# Editing a nanobody against a Blastococcus protein

The target is an unannotated protein from a Blastococcus species, or possibly one domain of that protein.

Target sequence: MTEAKEQTSVLLNEWSGKLPVFTPSAVDASIGIFGTGSSVIESLKEFISSIPEHGYIAIMAYLDRADDGAITELRKILAHKTKRPVTFGWGPRFLHSTGQFHKGGQRNGAFLQITGACTIDFEIPGKNFGFETLLMAQALGDGRALESRSYPLLRLHLNDREHGIGELLEAARQL

Starting nanobody (VHH) sequence: DVQLVESGGGLVQPGGSLRLSCAASESQYGQGKVAWYRQGPGEQRELVAVIAGKKKVAYADSVKGRFTISRDNAKNMVYLLMSNLRPEDTAVYYCNRYDGIPWGQGTQVTVSS

Predicted starting complex, target first:
């Protein structure tokens, strides 16, 4: 995905190797909301209302497969609650593989990005940024690519990944 | 690079109105989210209003009914119309996107008699 890769590089350059402090529109418990809702439940309701007719939800988890696996349950919860097809993928490279599918189909996807805080940003040899900074730049680069194509996009940021996953799943069950 | 430039601030009496402008220097993102924030003296930056897509908006409780956010995608502009201004609205106002661009210089709004 050329556009997403380009935006990742732009973001890393703009950040000069330092992950910025992002100001969410609202915070609900340990989850920062980058959208128009005032709580996770309201943000999910607004996001679901934005799904195109005959559309689907794509969950993009920029998290750790080994430690954050519980987040995969979100796919089943949202599929049940919305009666829409729901896909799930681990970042990075989400748009590289899944983006070809989304490009080949109708413009009917709605995208839910899940990002999370990192306690330790391990260094990448030869770079002025760490692995977690790169992952966040990739998530935001993907977001820029999706928004430039007018896809609905919501990002939820887990300020505490362990508790935030539980909070997100509980909110989704209450839809 | 997307750069957002704030303008339209000034000195105004309580009850007055101002319209702030947020200009994007590069191609239009049509459906992108743009937010207005403000930072008063000695305070942390706080959200004021958000516009997502063409018509999804949200406001901080302190400004609901007084402020209106809007956008003109043809001009790459987002606006904040501030009405019935109060002294507590005094702040530097910033617009930004959720995608991590640097903060601009902001535009000062001072509400004083």
């Amino acid at each position: 995905m050329t556009e997403a890769k380009e935006q990742t590089s732009v973001l890393l350059n703009e950040w000069s190797g330092k992950l910025p402090v992002f100001t969410p529109s609202a915070v609900d418990a340990s989850i920062g909301i980058f959208g128009t809702g005032s709580s996770v439940i309201e943000s999910l309701k607004e996001f679901i209302s934005s799904i195109p007719e005959h559309g689907y939800i794509a969950i993009m988890a920029y998290l750790d497969r080994a430690d954050d696996g519980a987040i995969t349950e979100l796919r089943k919860i949202l599929a049940h609650k919305t009666k829409r097809p729901v896909t799930f993928g681990w970042g990075p490279r989400f748009l590289h593989s899944t983006g070809q599918f989304h490009k080949g189909g109708q413009r009917n996807g709605a995208f839910l990005q899940i990002t999370g805080a990192c306690t330790i940003d391990f260094e990448i040899p030869g770079k002025n940024f760490g692995f977690e900074t790169l992952l966040m730049a990739q998530a935001l680069g993907d977001g820029r690519a999706l928004e430039s194509r007018s896809y609905p996009l919501l990002r939820l940021h887990l300020n505490d990944r362990e508790h935030g996953i539980g909070e997100l799943l509980e909110a989704a069950r209450q839809l | 690079d997307v750069q957002l430039v704030e303008s339209g601030g000034g000195l105004v009496q309580p009850g007055g109105s101002l319209r702030l402008s947020c200009a994007a220097s590069e191609s239009q993102y049509g459906q992108g989210k743009v937010a207005w924030y403000r930072q008063g003296p000695g305070e942390q930056r706080e959200l004021v209003a958000v516009i997502a897509g063409k018509k999804k908006v949200a406001y901080a409780d302190s400004v609901k009914g007084r402020f209106t956010i809007s956008r003109d995608n043809a001009k790459n502009m987002v606006y904040l119309l501030m009405s019935n201004l109060r002294p507590e609205d005094t702040a530097v106002y910033y617009c930004n996107r959720y995608d991590g661009i640097p903060w601009g210089q902001g535009t000062q709004v001072t509400v004083s008699s």

The site on the target combines loops, including V21 to P24 and the stretch around G35 and T36, with the strand residues S25, F34 and L153. Helices contribute E14, W15, R144 and E147. Numbering is sequential along each chain and follows no antibody scheme.

All structures and binding changes described here are computational predictions, not experimental observations. Each step makes one edit to the nanobody and compares the result with the best design so far.

## Step 1: K56I

The CDR2 edit K56I sharply reduces predicted binding. The original lysine only grazes target T36, E46, S49 and S50, yet with isoleucine no reliable complex is predicted. Losing a positive charge near target E46 may matter, but such light contacts do not explain so large an effect. K56 stays.

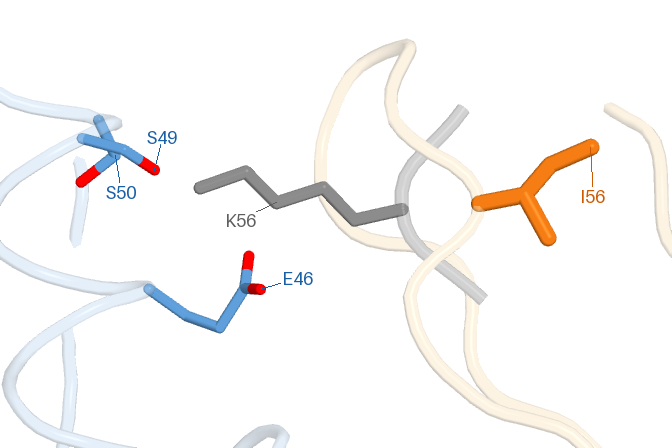
K56I is shown with the old side chain in gray, the new one in orange, and target E46, S49 and S50 in blue. Only one of the repeated predictions is pictured each time, with dashes for its possible hydrogen bonds; only those that persist from model to model count as bonds in the text.

## Step 2: Y98Q

Y98Q, in CDR3, is predicted to be roughly neutral. Tyrosine rests against target F34 and G35 and hydrogen-bonds to the G35 backbone. Glutamine keeps that bond and the F34 contact, trading the packing on G35 for a hydrogen bond to target S25. The gain and loss plausibly cancel, and the starting design remains the best so far.

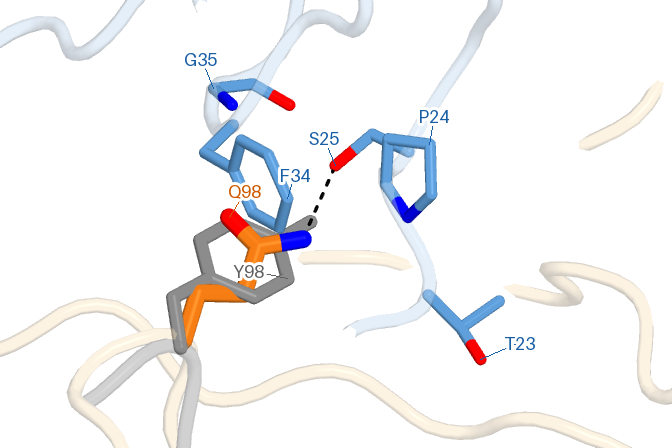
Y98Q is shown beside target T23, P24, S25, F34 and G35.

## Step 3: R97N

With R97N in CDR3, computed binding goes down steeply. The arginine makes only marginal contact with target E147, but the asparagine variant has no dependable binding orientation. Arginine may attract the glutamate from a distance or support the shape of CDR3, though the contacts cannot settle this. The edit is dropped.

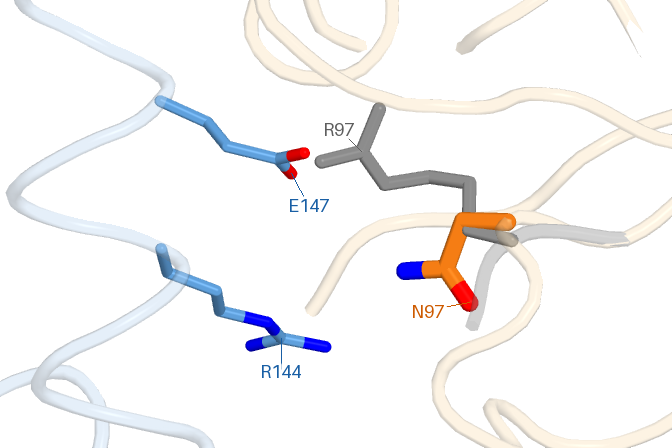
The R97N variant is laid onto the earlier design's pose, near target R144 and E147.

## Step 4: K33P

K33P, in CDR1, is predicted to be strongly deleterious. The lysine lies against target G35, forms a salt bridge with E147 and hydrogen-bonds to the backbone of L153. With proline, the nanobody cannot be placed with confidence. Proline lacks lysine's reach and charge and also restricts the backbone, any of which could account for the loss. K33 is retained.

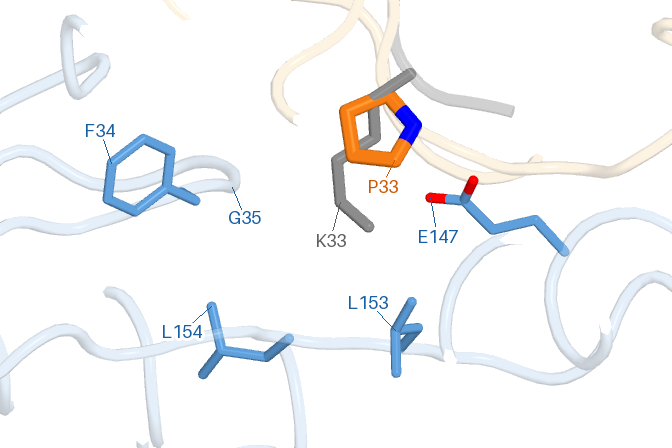
K33P is shown with target F34, G35, E147, L153 and L154.

## Step 5: A58R

With A58R in CDR2, computed binding goes up steeply. Alanine touches only target T36. Arginine extends along T36, G37 and S38 and hydrogen-bonds to the target backbone at S25 and T36. Nanobody Y98 also gains packing against target S25.

A loop of small residues tends to leave backbone carbonyls accessible, and arginine's long side chain ends in hydrogen-bond donors that can reach them. This match probably explains the gain. A58R is carried forward.

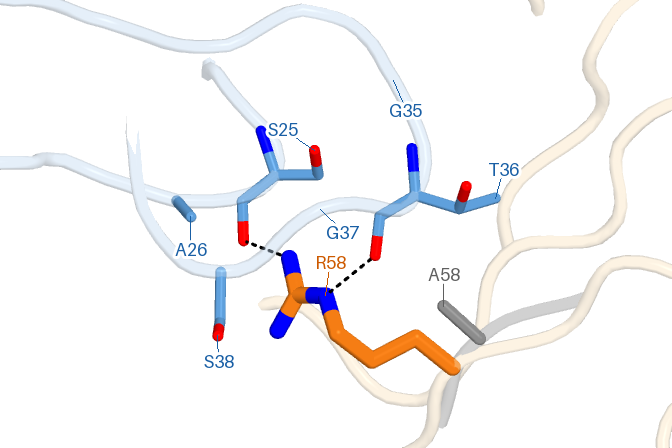
A58R is shown with target S25, A26 and G35 through S38.

## Step 6: Y29L

The CDR1 variant Y29L is predicted to bind worse than the best design so far, which now contains R58. Tyrosine leans on target R144 and S148, whereas leucine holds no persistent contact. The broad ring apparently reaches a helix surface that the shorter, branched side chain misses. Y29 stays.

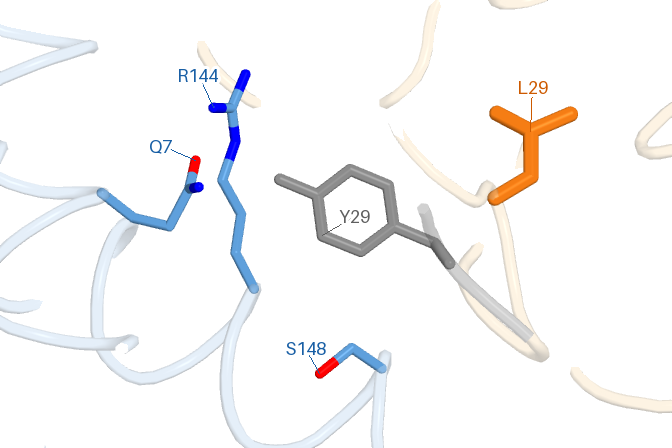
Y29L is shown near target Q7, R144 and S148.

## Step 7: Y98I

Y98I reduces predicted binding. With R58 present, this CDR3 tyrosine hydrogen-bonds to target S25 and packs against S25, F34 and G35. Isoleucine, whose side chain cannot hydrogen-bond, keeps only F34.

The effects spread. Nanobody R97 gains a salt bridge to target E147, and nanobody I101 meets target P20 and F22. However, nanobody Y37 loses its bond to the target T23 backbone, and nanobody D99 loses its packing and backbone hydrogen bond with target R144. The new contacts seem not to repay the losses, and the edit is set aside.

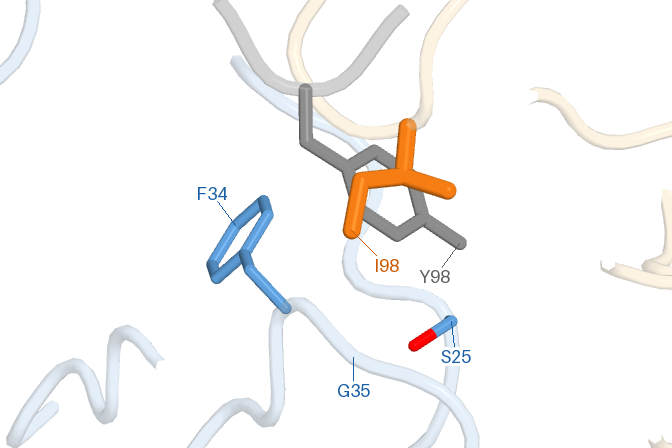
Y98I is shown against target S25, F34 and G35.

## Step 8: D99Q

After D99Q in CDR3, predicted binding is greatly reduced. Aspartate engages target R144 through a salt bridge, close packing and a backbone hydrogen bond. The glutamine variant yields no trustworthy complex. Glutamine is polar but longer and uncharged, which suggests that polarity alone cannot replace a compact negative charge here. D99 is kept.

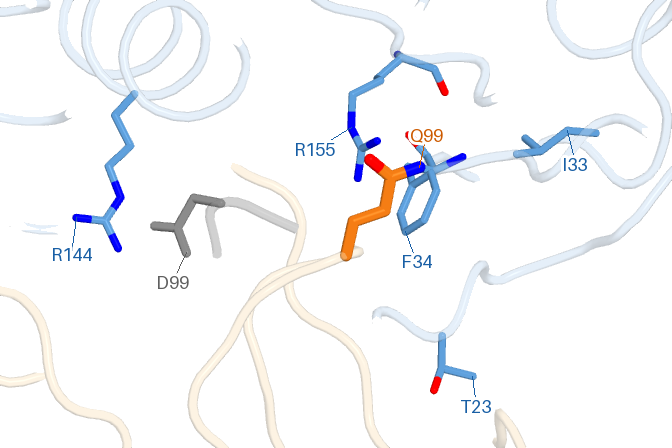
The D99Q variant is overlaid on the earlier design's pose, with target T23, I33, F34, R144 and R155.

## Step 9: V50Y

The CDR2 variant V50Y is predicted to bind far worse. Valine sits against target T36, while tyrosine leaves the binding arrangement uncertain. A large ring probably cannot fit where a compact side chain already meets the target loop. V50 remains.

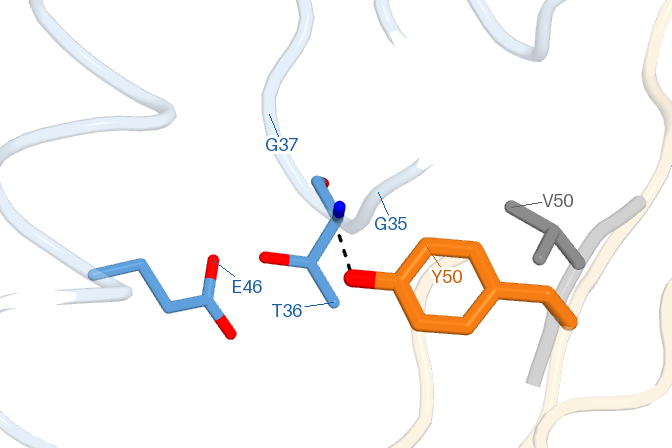
V50Y is shown with target G35, T36, G37 and E46.

## Step 10: A52V

A52V, also in CDR2, lowers computed binding substantially. Alanine only brushes target T36, and valine packs against it. Nanobody K33 gains contact with target F34, while nanobody Y98 loses its packing on target G35. These modest changes do not readily explain the large drop, although the added bulk may nudge the interface out of alignment. The edit is discarded.

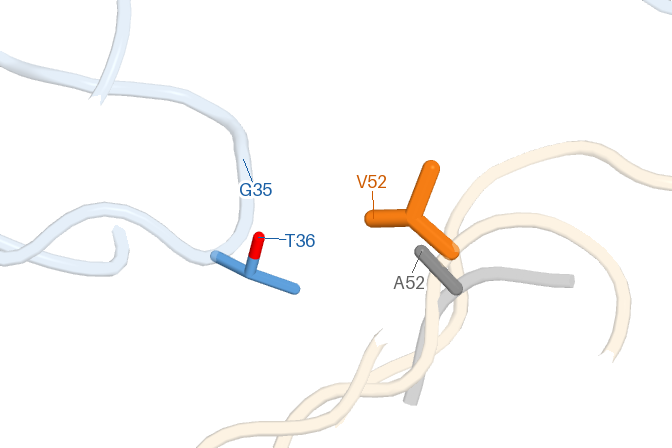
A52V is shown next to target G35 and T36.

## Step 11: G30F

G30F, in CDR1, is predicted to be highly deleterious. Glycine is just within reach of target S150, and phenylalanine finds no lasting partner. Elsewhere, nanobody Y98 loses its packing on target G35, and nanobody D99 loses its backbone hydrogen bond to target R144. The harm therefore looks indirect, perhaps because glycine permits a CDR1 shape that helps seat CDR3. G30 stays.

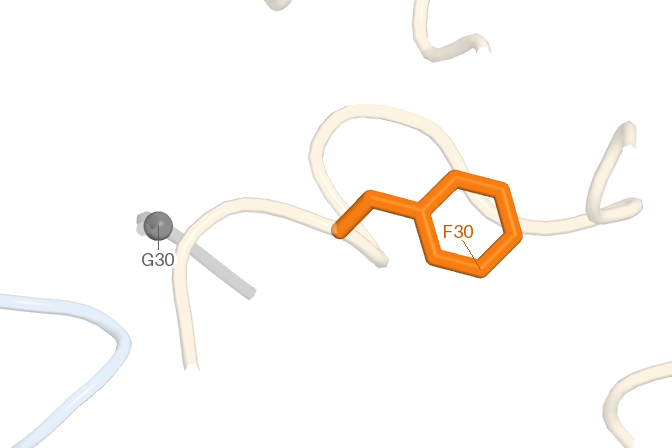
G30F is shown with the old binder laid onto the new pose and no target residue close enough to draw.

## Step 12: A52P

With A52P, computed binding falls sharply. Alanine's light contact with target T36 gives way to a complex that cannot be confidently modelled. Proline may distort the CDR2 backbone. Since valine also fares badly, the simplest reading is that this position tolerates little change in shape. A52 is retained.

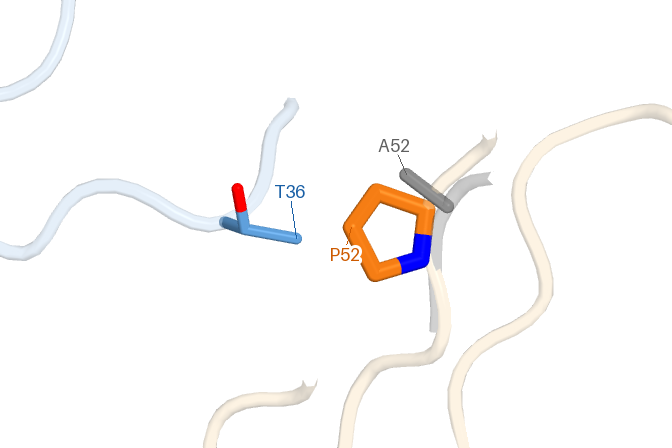
The A52P variant is placed on the earlier design's pose beside target T36.

## Step 13: Y98Q

Y98Q, now made in the design containing R58, improves predicted binding. Here tyrosine hydrogen-bonds to target S25 but not to the G35 backbone. Glutamine bonds to both and still touches target F34, while giving up packing on S25 and G35. Its flexible amide seems suited to linking these polar groups.

Glutamine makes the same contacts as in step 2, where it is predicted to be roughly neutral, so contacts alone do not fully explain the difference. The backgrounds differ only by A58R, which suggests that R58, also bonded to target S25, changes what fits best nearby. Y98Q is carried forward.

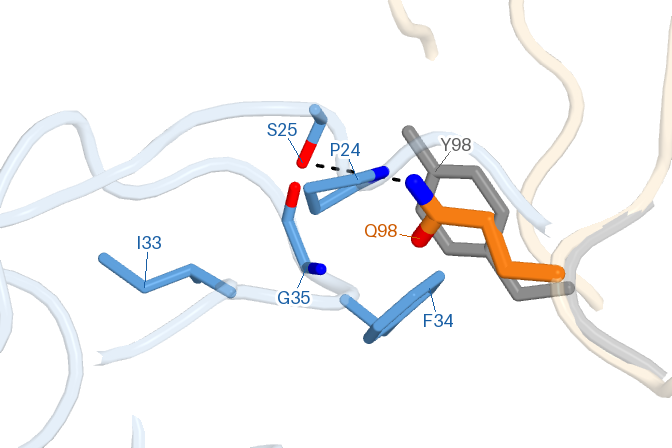
Y98Q is shown with target P24, S25, I33, F34 and G35.

## Step 14: G100L

The CDR3 variant G100L is predicted to bind much worse than the A58R/Y98Q design. Glycine's backbone hydrogen-bonds to target W15, and no convincing complex emerges with leucine. Such a close backbone approach probably leaves little room for a side chain. G100 stays.

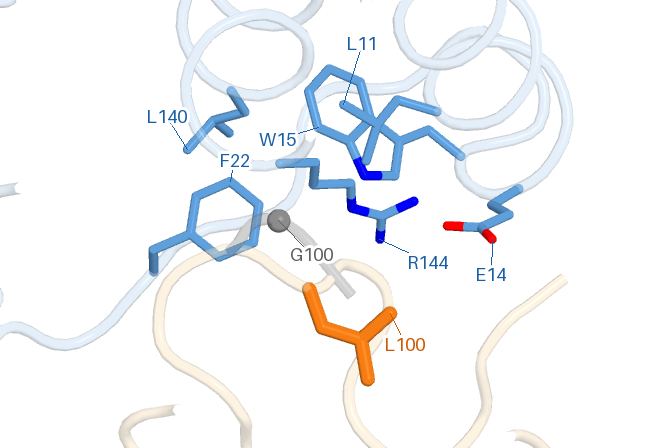
The G100L variant is laid onto the earlier design's pose among target L11, E14, W15, F22, L140 and R144.

## Step 15: Q31I

Q31I, in CDR1, brings computed binding down. Glutamine rests on target S150, whereas isoleucine maintains no consistent contact with the target. A longer, flexible, polar side chain presumably suits this loop serine better than a branched hydrophobic one. The edit is not kept.

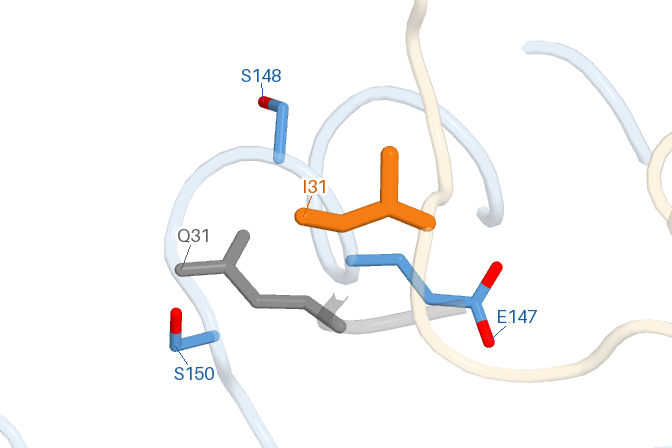
Q31I is shown near target E147, S148 and S150.

## Step 16: D99Y

D99Y is predicted to be severely deleterious. It removes the aspartate paired with target R144, and the variant has no well-defined placement. An aromatic ring can stack on arginine, but nothing indicates that it does so here. Both tyrosine and glutamine add size and remove charge, pointing to a need for a short acidic side chain. D99 remains.

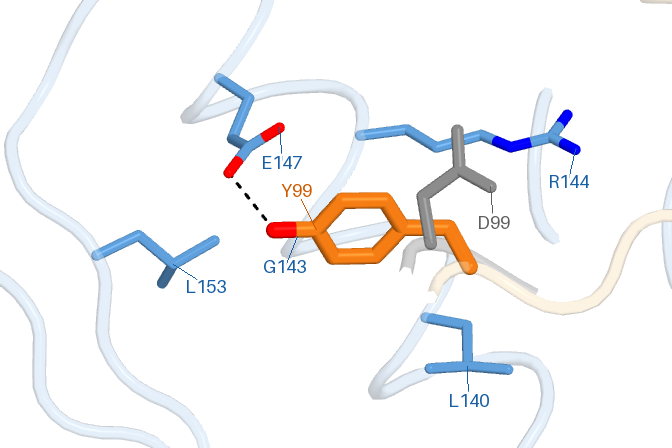
D99Y is shown with target L140, G143, R144, E147 and L153.

## Step 17: G100M

With G100M, predicted binding is greatly reduced. Glycine brings its backbone up to target W15, while methionine, like leucine, gives no reliable complex. Even a flexible, unbranched side chain is poorly tolerated, so the position may require glycine's small size or its unusual backbone angles. The edit is rejected.

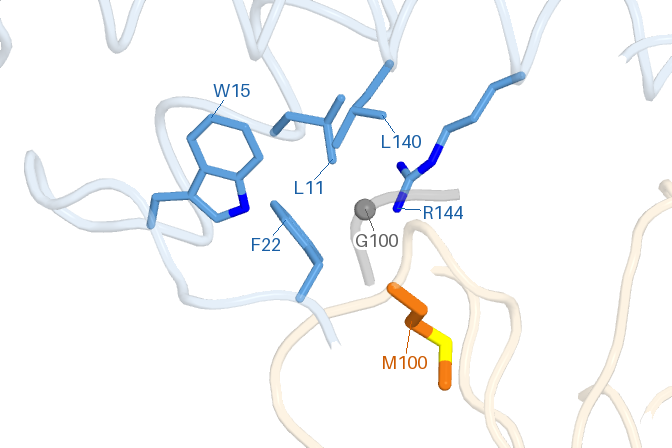
G100M is shown among target L11, W15, F22, L140 and R144.

## The final design and what the target wants

The best design overall is A58R/Y98Q. It is predicted to bind far better than the starting nanobody, and its interface is modelled with confidence.

Final sequence: DVQLVESGGGLVQPGGSLRLSCAASESQYGQGKVAWYRQGPGEQRELVAVIAGKKKVRYADSVKGRFTISRDNAKNMVYLLMSNLRPEDTAVYYCNRQDGIPWGQGTQVTVSS

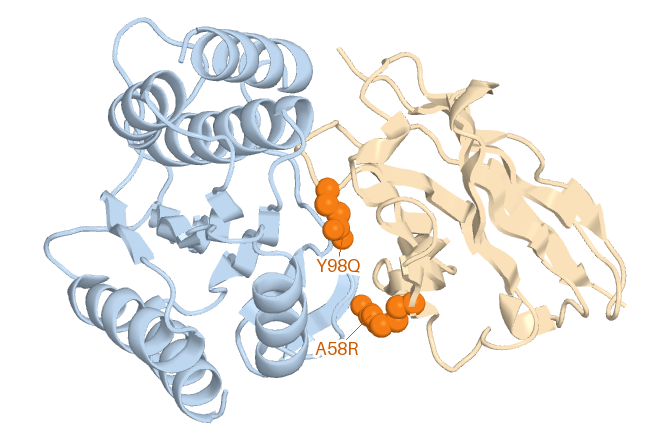
The whole final complex is shown with the target in pale blue, the binder in pale orange and the A58R/Y98Q side chains as orange spheres.

The predictions favor polar side chains that reach the target's backbone around S25 and G35 to G37. Arginine at nanobody position 58 gives the largest computed gain, and in the final design it bonds to the backbone of target S25, T36 and G37. With that arginine present, glutamine is preferred to tyrosine at position 98, and tyrosine to isoleucine.

They also favor complementary charges, with nanobody K33 facing target E147 and nanobody D99 facing target R144. The nanobody's K56 and R97 appear worth keeping despite their light initial contacts, and the aromatic Y29 and polar Q31 also seem useful. Its framework residues Y37, L47 and W103, along with P102 in CDR3, meet the target as well, but their preferences are untested.

The edits to avoid, by these predictions, are those that add bulk at nanobody G30, V50, A52 or G100, put proline at 33 or 52, or remove the charge at 33, 56, 97 or 99. The favored binder stays compact where it lies close to the target and uses long polar side chains where there is exposed backbone to reach.